The site poses a mixed chemical problem: a binder must cover a small nonpolar patch on a helix while accommodating closely spaced acidic and basic side chains and the backbone of a terminal loop. The target is an Actinomycetes protein of the polyketide cyclase / dehydrase and lipid transport family, possibly a single domain, and the binder is a nanobody. All structures and outcomes here are computed predictions, with nothing measured at the bench.

Target sequence: MSEFETRRRMPAPAGHVYAVASDAAHLNEWLPEPVAVPPSGRRDRLRLEWNGGWLQVAPGAAGTSHATLHLSVPAGQDRDDVPARIRESLDRLAVLSGSPG

Starting nanobody: QVQLVESGGGLVQAGGSLRLSCAASGFTGTIIAMGWYRQAPGKQRELVAAIHKHGGIVYADFVEGRFTISRGNAKNTVYLQMNSLSVEDTAVYYCATLFRDLGGRVSRYWGQGTQVTVSS

A model of the two together, with the target as the first chain:
């Protein structure tokens, strides 16, 4: 297994970002891969887990937060694009969490 | 039949401004978000700005208040107003959509790109 992990600043408080990320209506809009079993959440830890990865959200500066996305990828898989997929997923989550401007 | 038509790129002096436009057509589902990415030679394509269908807006940190994304009137059109341009902004700028088709599949679609060149 190869492990890939990236952290991104989010434009909303950690609780809000977690609520958006764990909302079933938004899962396929941001998840980095399809999942057969819906992710399981730990709201008290702001953590979402599925087979193959996890998302952890933590408070940042006032009104912001950080999201860490971790993927475990089987050896010999298409590993060169995994950092780009993680960045794409975190960009999607940031957009979903953004305030009306 | 899906199309993203970009316009507004070109050559501009440092400190100058450009406005990019993108219109999306042929999408038979839901455009979840529209936005702009850029790619300079030898670098990875990176998010510049995006706007969600519900109005949420995100900018990359390097934008530093210089660019503004906006939605056109009812149609699937977005603009990127770029002010205070510097040579580091030189890149091909791509319009992009995040799209959910009628079967619920979510994909990103890319325009052909428009060149922005900032001279010092």
């Amino acid at each position: 297994m190869s492990e890939f992990e990236t952290r991104r600043r989010m434009p909303a408080p950690a609780g809000h970002v977690y609520a958006v990320a764990s909302d079933a209506a938004h899962l396929n809009e941001w998840l980095p891969e399809p999942v057969a079993v819906p992710p399981s959440g730990r709201r008290d830890r702001l953590r979402l887990e599925w087979n193959g990865g996890w998302l952890q959200v933590a408070p940042g500066a006032a009104g912001t937060s950080h999201a860490t996305l971790h993927l475990s990828v089987p050896a010999g898989q298409d590993r060169d694009d995994v950092p780009a997929r993680i960045r794409e997923s975190l960009d999607r989550l940031a957009v979903l969490s953004g305030s009306p401007g | 039949q899906v199309q993203l038509v970009e316009s507004g790129g070109g050559l501009v002096q440092a400190g100058g401004s450009l406005r990019l436009s993108c219109a999306a057509s042929g999408f038979t589902g839901t455009i979840i978000a529209m936005g702009w990415y850029r790619q300079a030679p030898g670098k990875q394509r990176e998010l510049v700005a995006a706007i969600h269908k519900h109005g949420g807006i995100v900018y990359a940190d390097f934008v530093e208040g210089r660019f503004t994304i906006s939605r056109g009137n009812a149609k699937n059109t977005v603009y990127l107003q770029m002010n205070s341009l510097s040579v580091e902004d030189t890149a091909v700028y791509y319009c992009a959509t995040l799209f959910r088709d009628l079967g619920g599949r979510v994909s990103r679609y890319w325009g052909q790109g428009t060149q922005v060149t900032v001279s010092s």

Numbering runs sequentially along each chain, without an antibody scheme. Residues belong to the binder unless marked as the target's. Initially, CDR2 lies against target V95, L96 and the C-terminal tail, while CDR3 meets target N28, E29, E88 and R92.

## Step 1

G55->Y + L98->Y is expected to hurt. Beforehand, G55 shares a backbone hydrogen bond with target G101, and L98 rests against target R92. The rings may be too bulky, but the variant cannot be placed reliably, and the starting design stays.

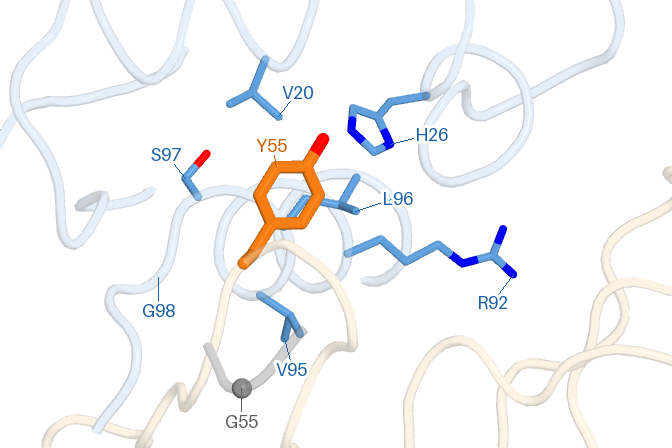
G55->Y overlaid on the earlier pose near target L96, S97 and G98, with the old side chain gray, the new one orange and target residues blue. Only one of the repeated predictions is pictured each time, with dashes for its possible hydrogen bonds; only those that persist from model to model count as bonds in the text.

## Step 2

G55->M + I57->L + L98->E is expected to hurt as well. These positions supply backbone hydrogen bonds to target G101 and S99 and a contact with target R92. No dependable arrangement emerges to show which mutation matters.

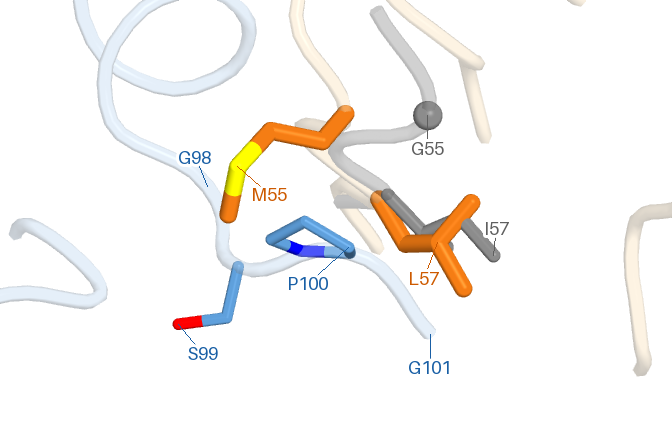
G55->M + I57->L overlaid on the earlier pose beside target G98 through G101.

## Step 3

Together, H52->Y + G55->Q are expected to hurt. H52 originally leans on target L96, with G55 by the tail. Enlarging both could crowd CDR2, although the new geometry is too uncertain to confirm this.

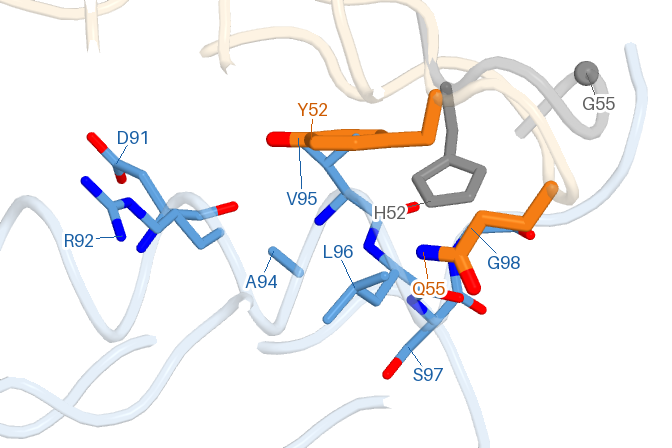
H52->Y + G55->Q overlaid on the earlier pose near target V95, L96 and G98.

## Step 4

The pair I51->H + G104->M is expected to hurt. I51 has no persistent target contact, whereas the G104 backbone hydrogen-bonds to target N28. The variant finds no convincing placement, perhaps because the mutations alter loop shape.

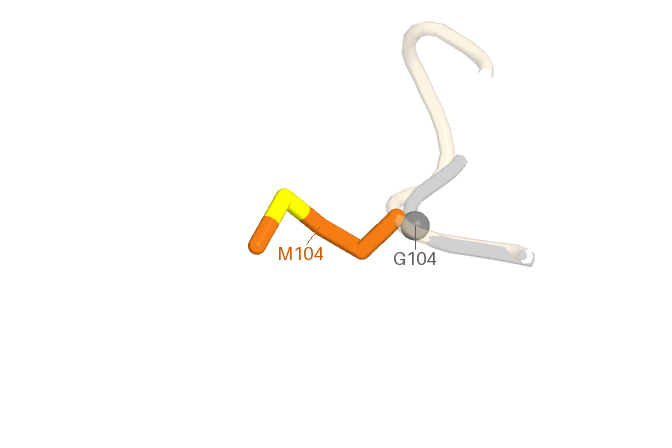
G104->M overlaid on the earlier pose, with no target residue close enough to draw.

## Step 5

G56->H + V58->M is also expected to hurt. G56 grazes the target's tail, and V58 sits against target P11 and V95. The new contacts are unresolved; limited room for larger side chains is one possible explanation.

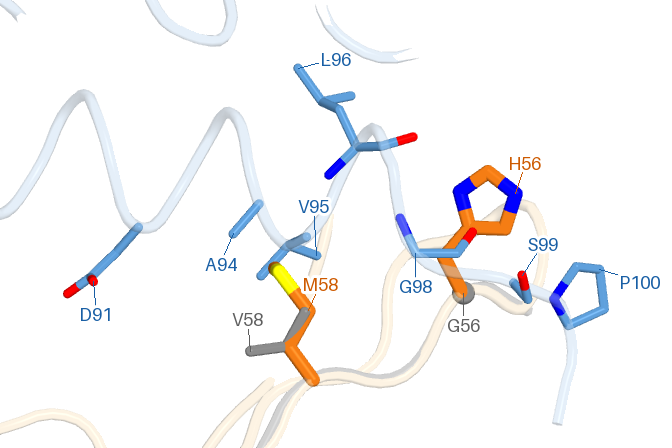
G56->H + V58->M overlaid on the earlier pose near target A94, V95 and S99.

## Step 6

Introducing I32->H + V58->F is expected to hurt. I32 in CDR1 originally contacts target E29, and V58 contacts target P11 and V95. Again, a variant with a larger residue at 58 has no reliable docking geometry, though either mutation could be responsible.

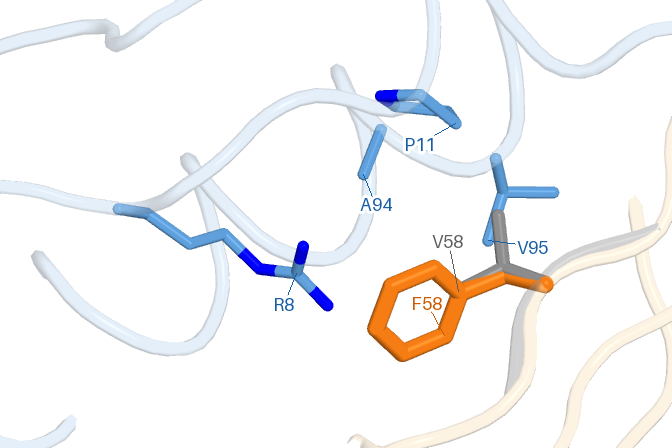
V58->F overlaid on the earlier pose near target P11, A94 and V95.

## Step 7

I51->V + R108->M is expected to help greatly, and both mutations enter the best design so far. R108 forms a salt bridge with target E88 but also brings positive charge close to target R92. Neutral M108 instead lies against that arginine, suggesting that relief of repulsion outweighs the lost bridge.

V51 only brushes target V95, and its share is not isolated. Elsewhere, Y37 gains a hydrogen bond to target D91, and L98 gains contact with target E29.

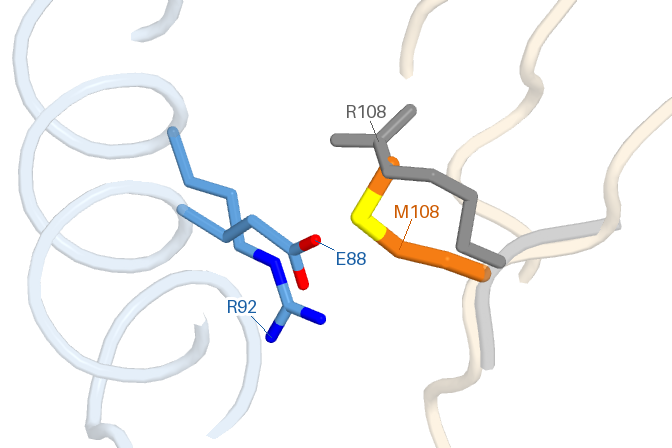
R108->M beside target E88 and R92.

## Step 8

H52->W + M108->E is expected to hurt badly. H52 contacts target L96 and M108 contacts target R92, but their replacements cannot be located with confidence. Tryptophan may be oversized, and glutamate, though complementary to target R92, could repel target E88.

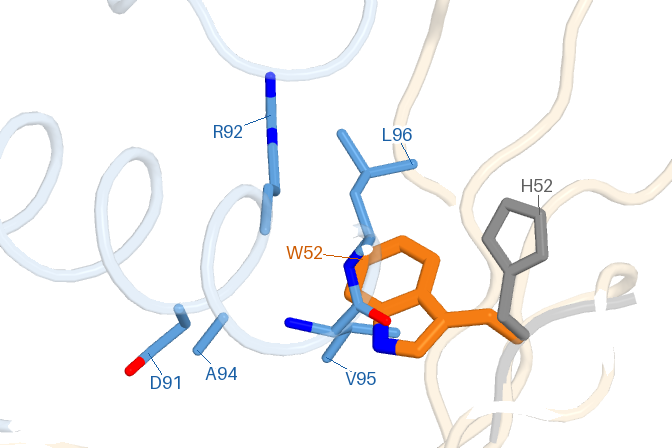
H52->W overlaid on the earlier pose near target R92, V95 and L96.

## Step 9

With H52->F + G55->N, the change is expected to hurt severely. The contact with target L96 and the backbone bond to target G101 give way to an uncertain arrangement. Every aromatic replacement at 52 so far accompanies a loss, always alongside another mutation.

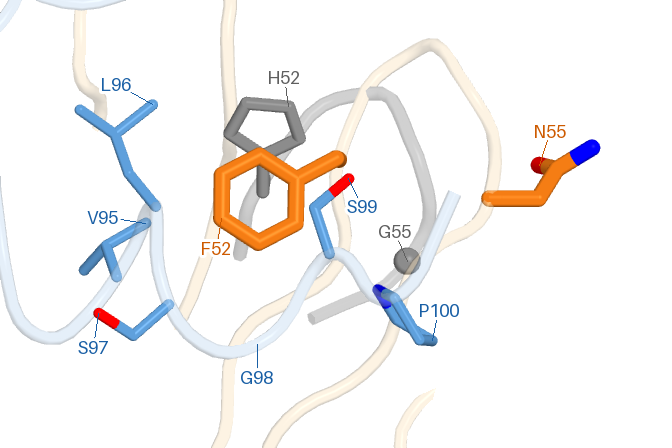
H52->F + G55->N near target V95 through P100.

## Step 10

H52->N + V58->T is expected to help, giving a new best design so far. N52 trades histidine's contact with target L96 for hydrogen bonds to the backbone of target V95 and G98. T58 keeps valine's contact with target V95 and hydrogen-bonds to the backbone of target A94.

Small polar side chains plausibly suit the end of this helix, where backbone groups lack helical partners. The pair gains despite losing the I57 backbone bond to target S99 and the L98 contact with target E29.

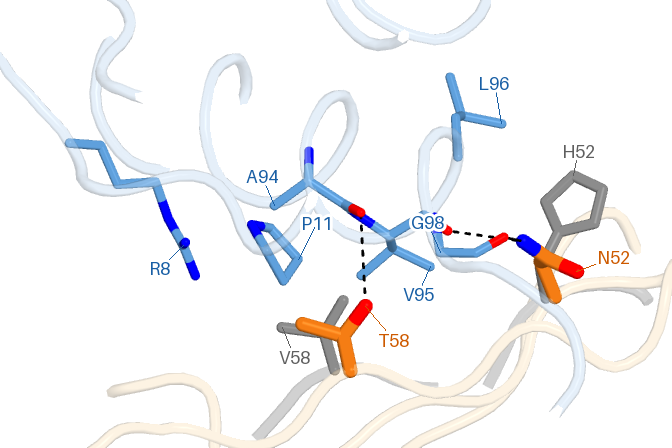
H52->N + V58->T beside target A94, V95, L96 and G98.

## Step 11

N52->V + G55->D + V106->G is expected to hurt considerably. Valine cannot reproduce the N52 side-chain hydrogen bonds, aspartate adds charge by the target's tail, and glycine removes the side chain resting on target N28 and E29. Any could contribute, as the resulting complex is poorly defined.

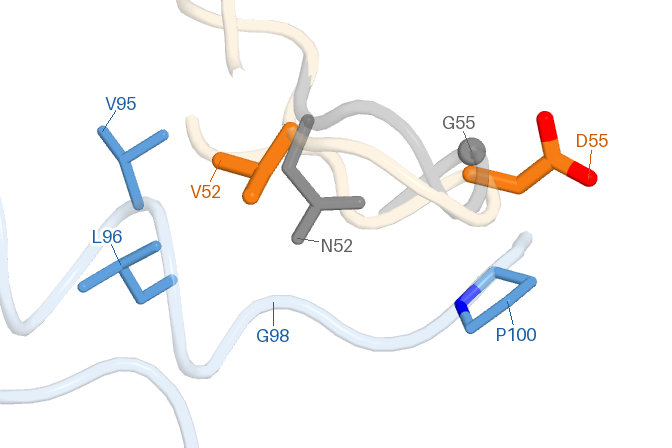
N52->V + G55->D overlaid on the earlier pose near target V95, G98 and P100.

## Step 12

The combination I57->Q + V106->S + M108->R is expected to hurt a great deal. Q57 skims the tail as isoleucine does. S106 gains a hydrogen bond to target N28 while R100 loses its own. R108 restores the salt bridge to target E88 along with the nearness to target R92, consistent with the repulsion proposed in step 7.

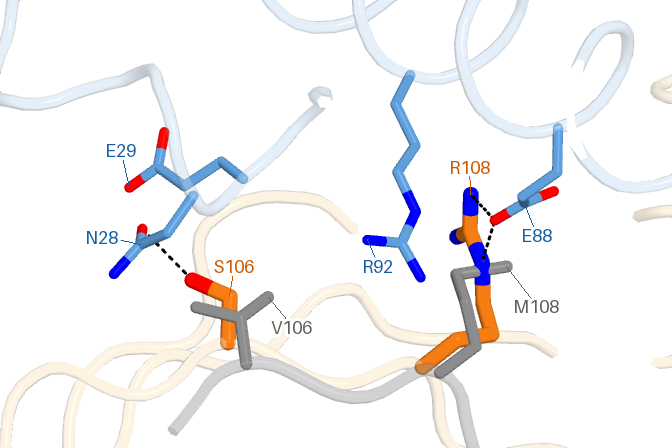
V106->S + M108->R with target N28, E29, E88 and R92.

## Step 13

G55->F + V106->N + M108->Y is expected to hurt substantially. F55 makes only glancing contact with the tail, N106 hydrogen-bonds to the backbone of target N28, and Y108 lies against target R92. However, the binder shifts, and both R100 and G104 lose their bonds to target N28, which may outweigh the additions.

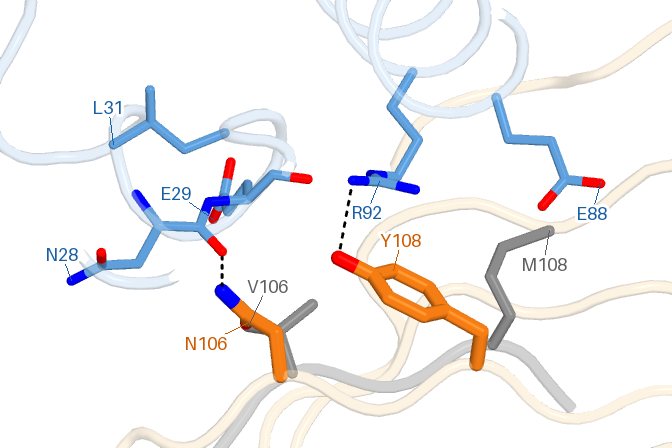
V106->N + M108->Y near target N28, E29, E88 and R92.

## Step 14

Making I57->N + L98->I + R100->Y is expected to hurt sharply. N57 recovers the backbone bond to target S99, but I98 scarcely reaches target R92. Y100 keeps neither arginine's salt bridge to target E29 nor its hydrogen bond to target N28, and G104 also loses its bond there. A loosened CDR3 is the likely cost.

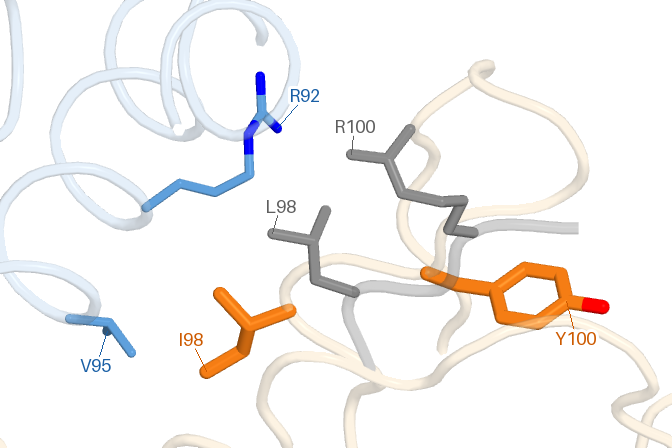
L98->I + R100->Y near target R92 and V95, with the old binder overlaid on the new pose.

## Step 15

G56->I + L98->E is expected to hurt greatly. Yet I56 fits against the tail, and E98 contacts target E29 and forms a salt bridge with target R92. R45 and K53 also gain bridges to target E88 and E29, respectively.

The contacts do not readily explain this result. T58 loses its bond to target A94, and placing a carboxylate beside target E29 may be costly.

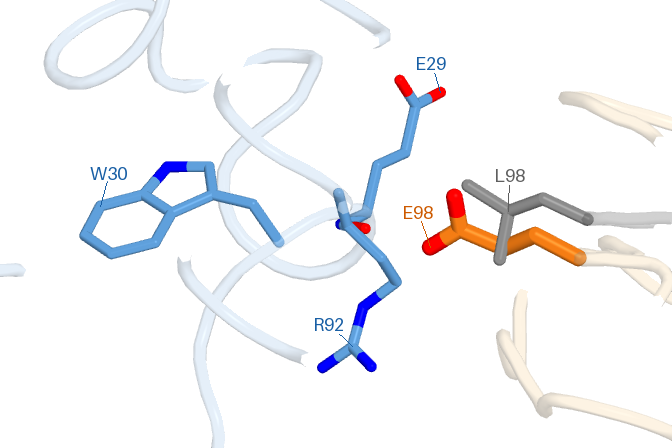
L98->E beside target E29, W30 and R92.

## Step 16

Paired, L98->E + R100->Q are expected to hurt badly. E98 again bridges to target R92 while touching target E29. Q100 merely grazes target N28, giving up arginine's hydrogen bond there and its salt bridge to target E29. The new ion pair apparently cannot compensate.

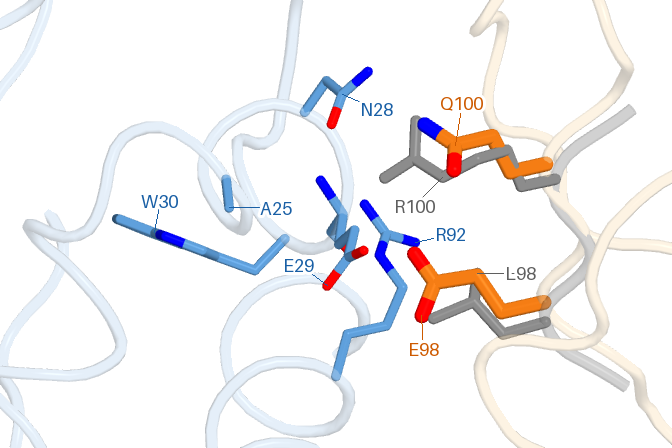
L98->E + R100->Q with target N28, E29 and R92.

## Step 17

V51->I + I57->P + Y59->V is expected to help, and the variant becomes the best design so far. Positions 51 and 59 make no lasting target contact before or after, and P57 brushes target G98 and S99 as isoleucine does. Contacts therefore leave the gain unexplained. Proline might steady CDR2, but its effect is not isolated.

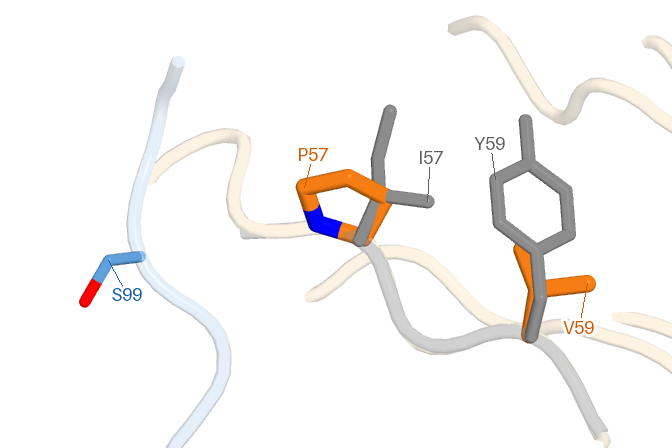
I57->P + Y59->V near target S99.

## Step 18

G56->I + L98->D is expected to hurt severely. G56 lightly touches target V95 and the tail, while L98 lies against target R92. The variant has no trustworthy placement, but the outcome echoes step 15, which also combines bulk at 56 with an acid at 98.

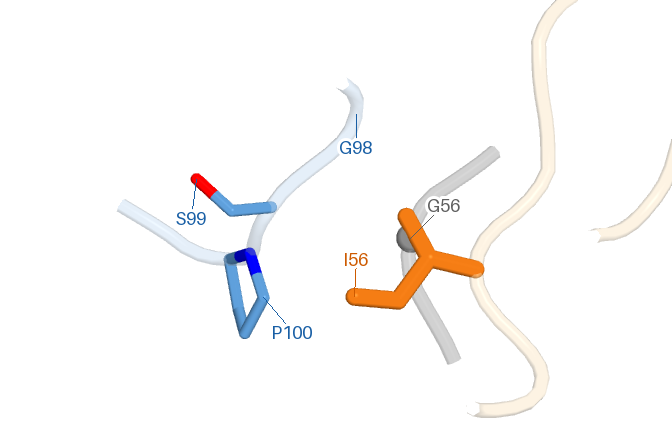
G56->I beside target G98, S99 and P100.

## Step 19

The mutations T58->A + L98->N are expected to hurt considerably. Alanine lacks the hydroxyl for bonding to target A94, and asparagine offers target R92 less nonpolar surface than leucine. Both explanations are tentative because the new arrangement is uncertain.

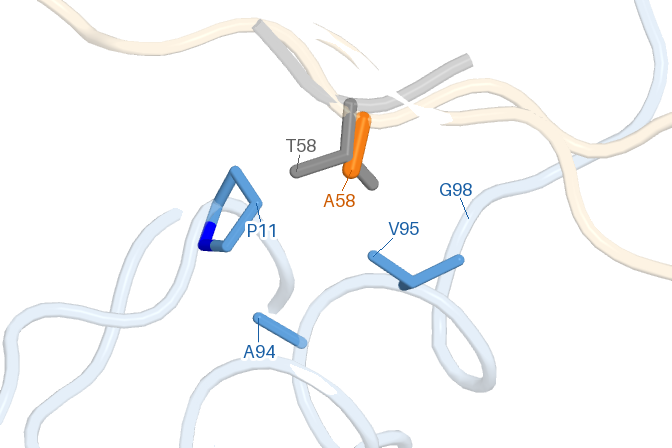
T58->A near target P11, A94, V95 and G98.

## The resulting design

The best design overall comes from step 17 and carries H52->N + I57->P + V58->T + Y59->V + R108->M, with position 51 back to isoleucine. Together these mutations are expected to help greatly relative to the start, and the interface is predicted with confidence.

Final sequence: QVQLVESGGGLVQAGGSLRLSCAASGFTGTIIAMGWYRQAPGKQRELVAAINKHGGPTVADFVEGRFTISRGNAKNTVYLQMNSLSVEDTAVYYCATLFRDLGGRVSMYWGQGTQVTVSS

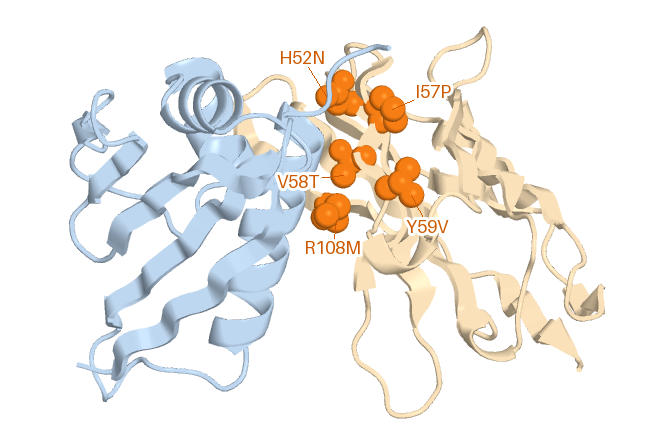
The whole final complex, with the target pale blue, the binder pale orange and side chains that differ from the start as orange spheres.

## What this target wants

Since every step combines mutations, individual preferences remain inferences. At the helix end, the predictions favor compact hydrogen-bonding side chains: N52 for the backbone of target V95 and G98, and T58 for that of target A94. A50 and T58 also cover target V95. Along the tail, they favor keeping G55 and G56, and they accommodate P57.

Near target R92, they favor the neutral, nonaromatic L98 and M108. Positive charge suits R100, which pairs with target E29 and joins the G104 backbone in bonding to target N28. I32 and V106 add nonpolar contact with target E29. The framework contributes too, with Y37, Q44, L47 and D61 meeting target E88, R87, D91 and R9, respectively.

The predictions disfavor variants with large rings at 52, extra bulk at 55, 56 or 58, charge at 98 or 108, or weakened CDR3 contacts with target N28 and E29. An added salt bridge need not improve predicted binding, particularly where the new charge also has a like-charged neighbor.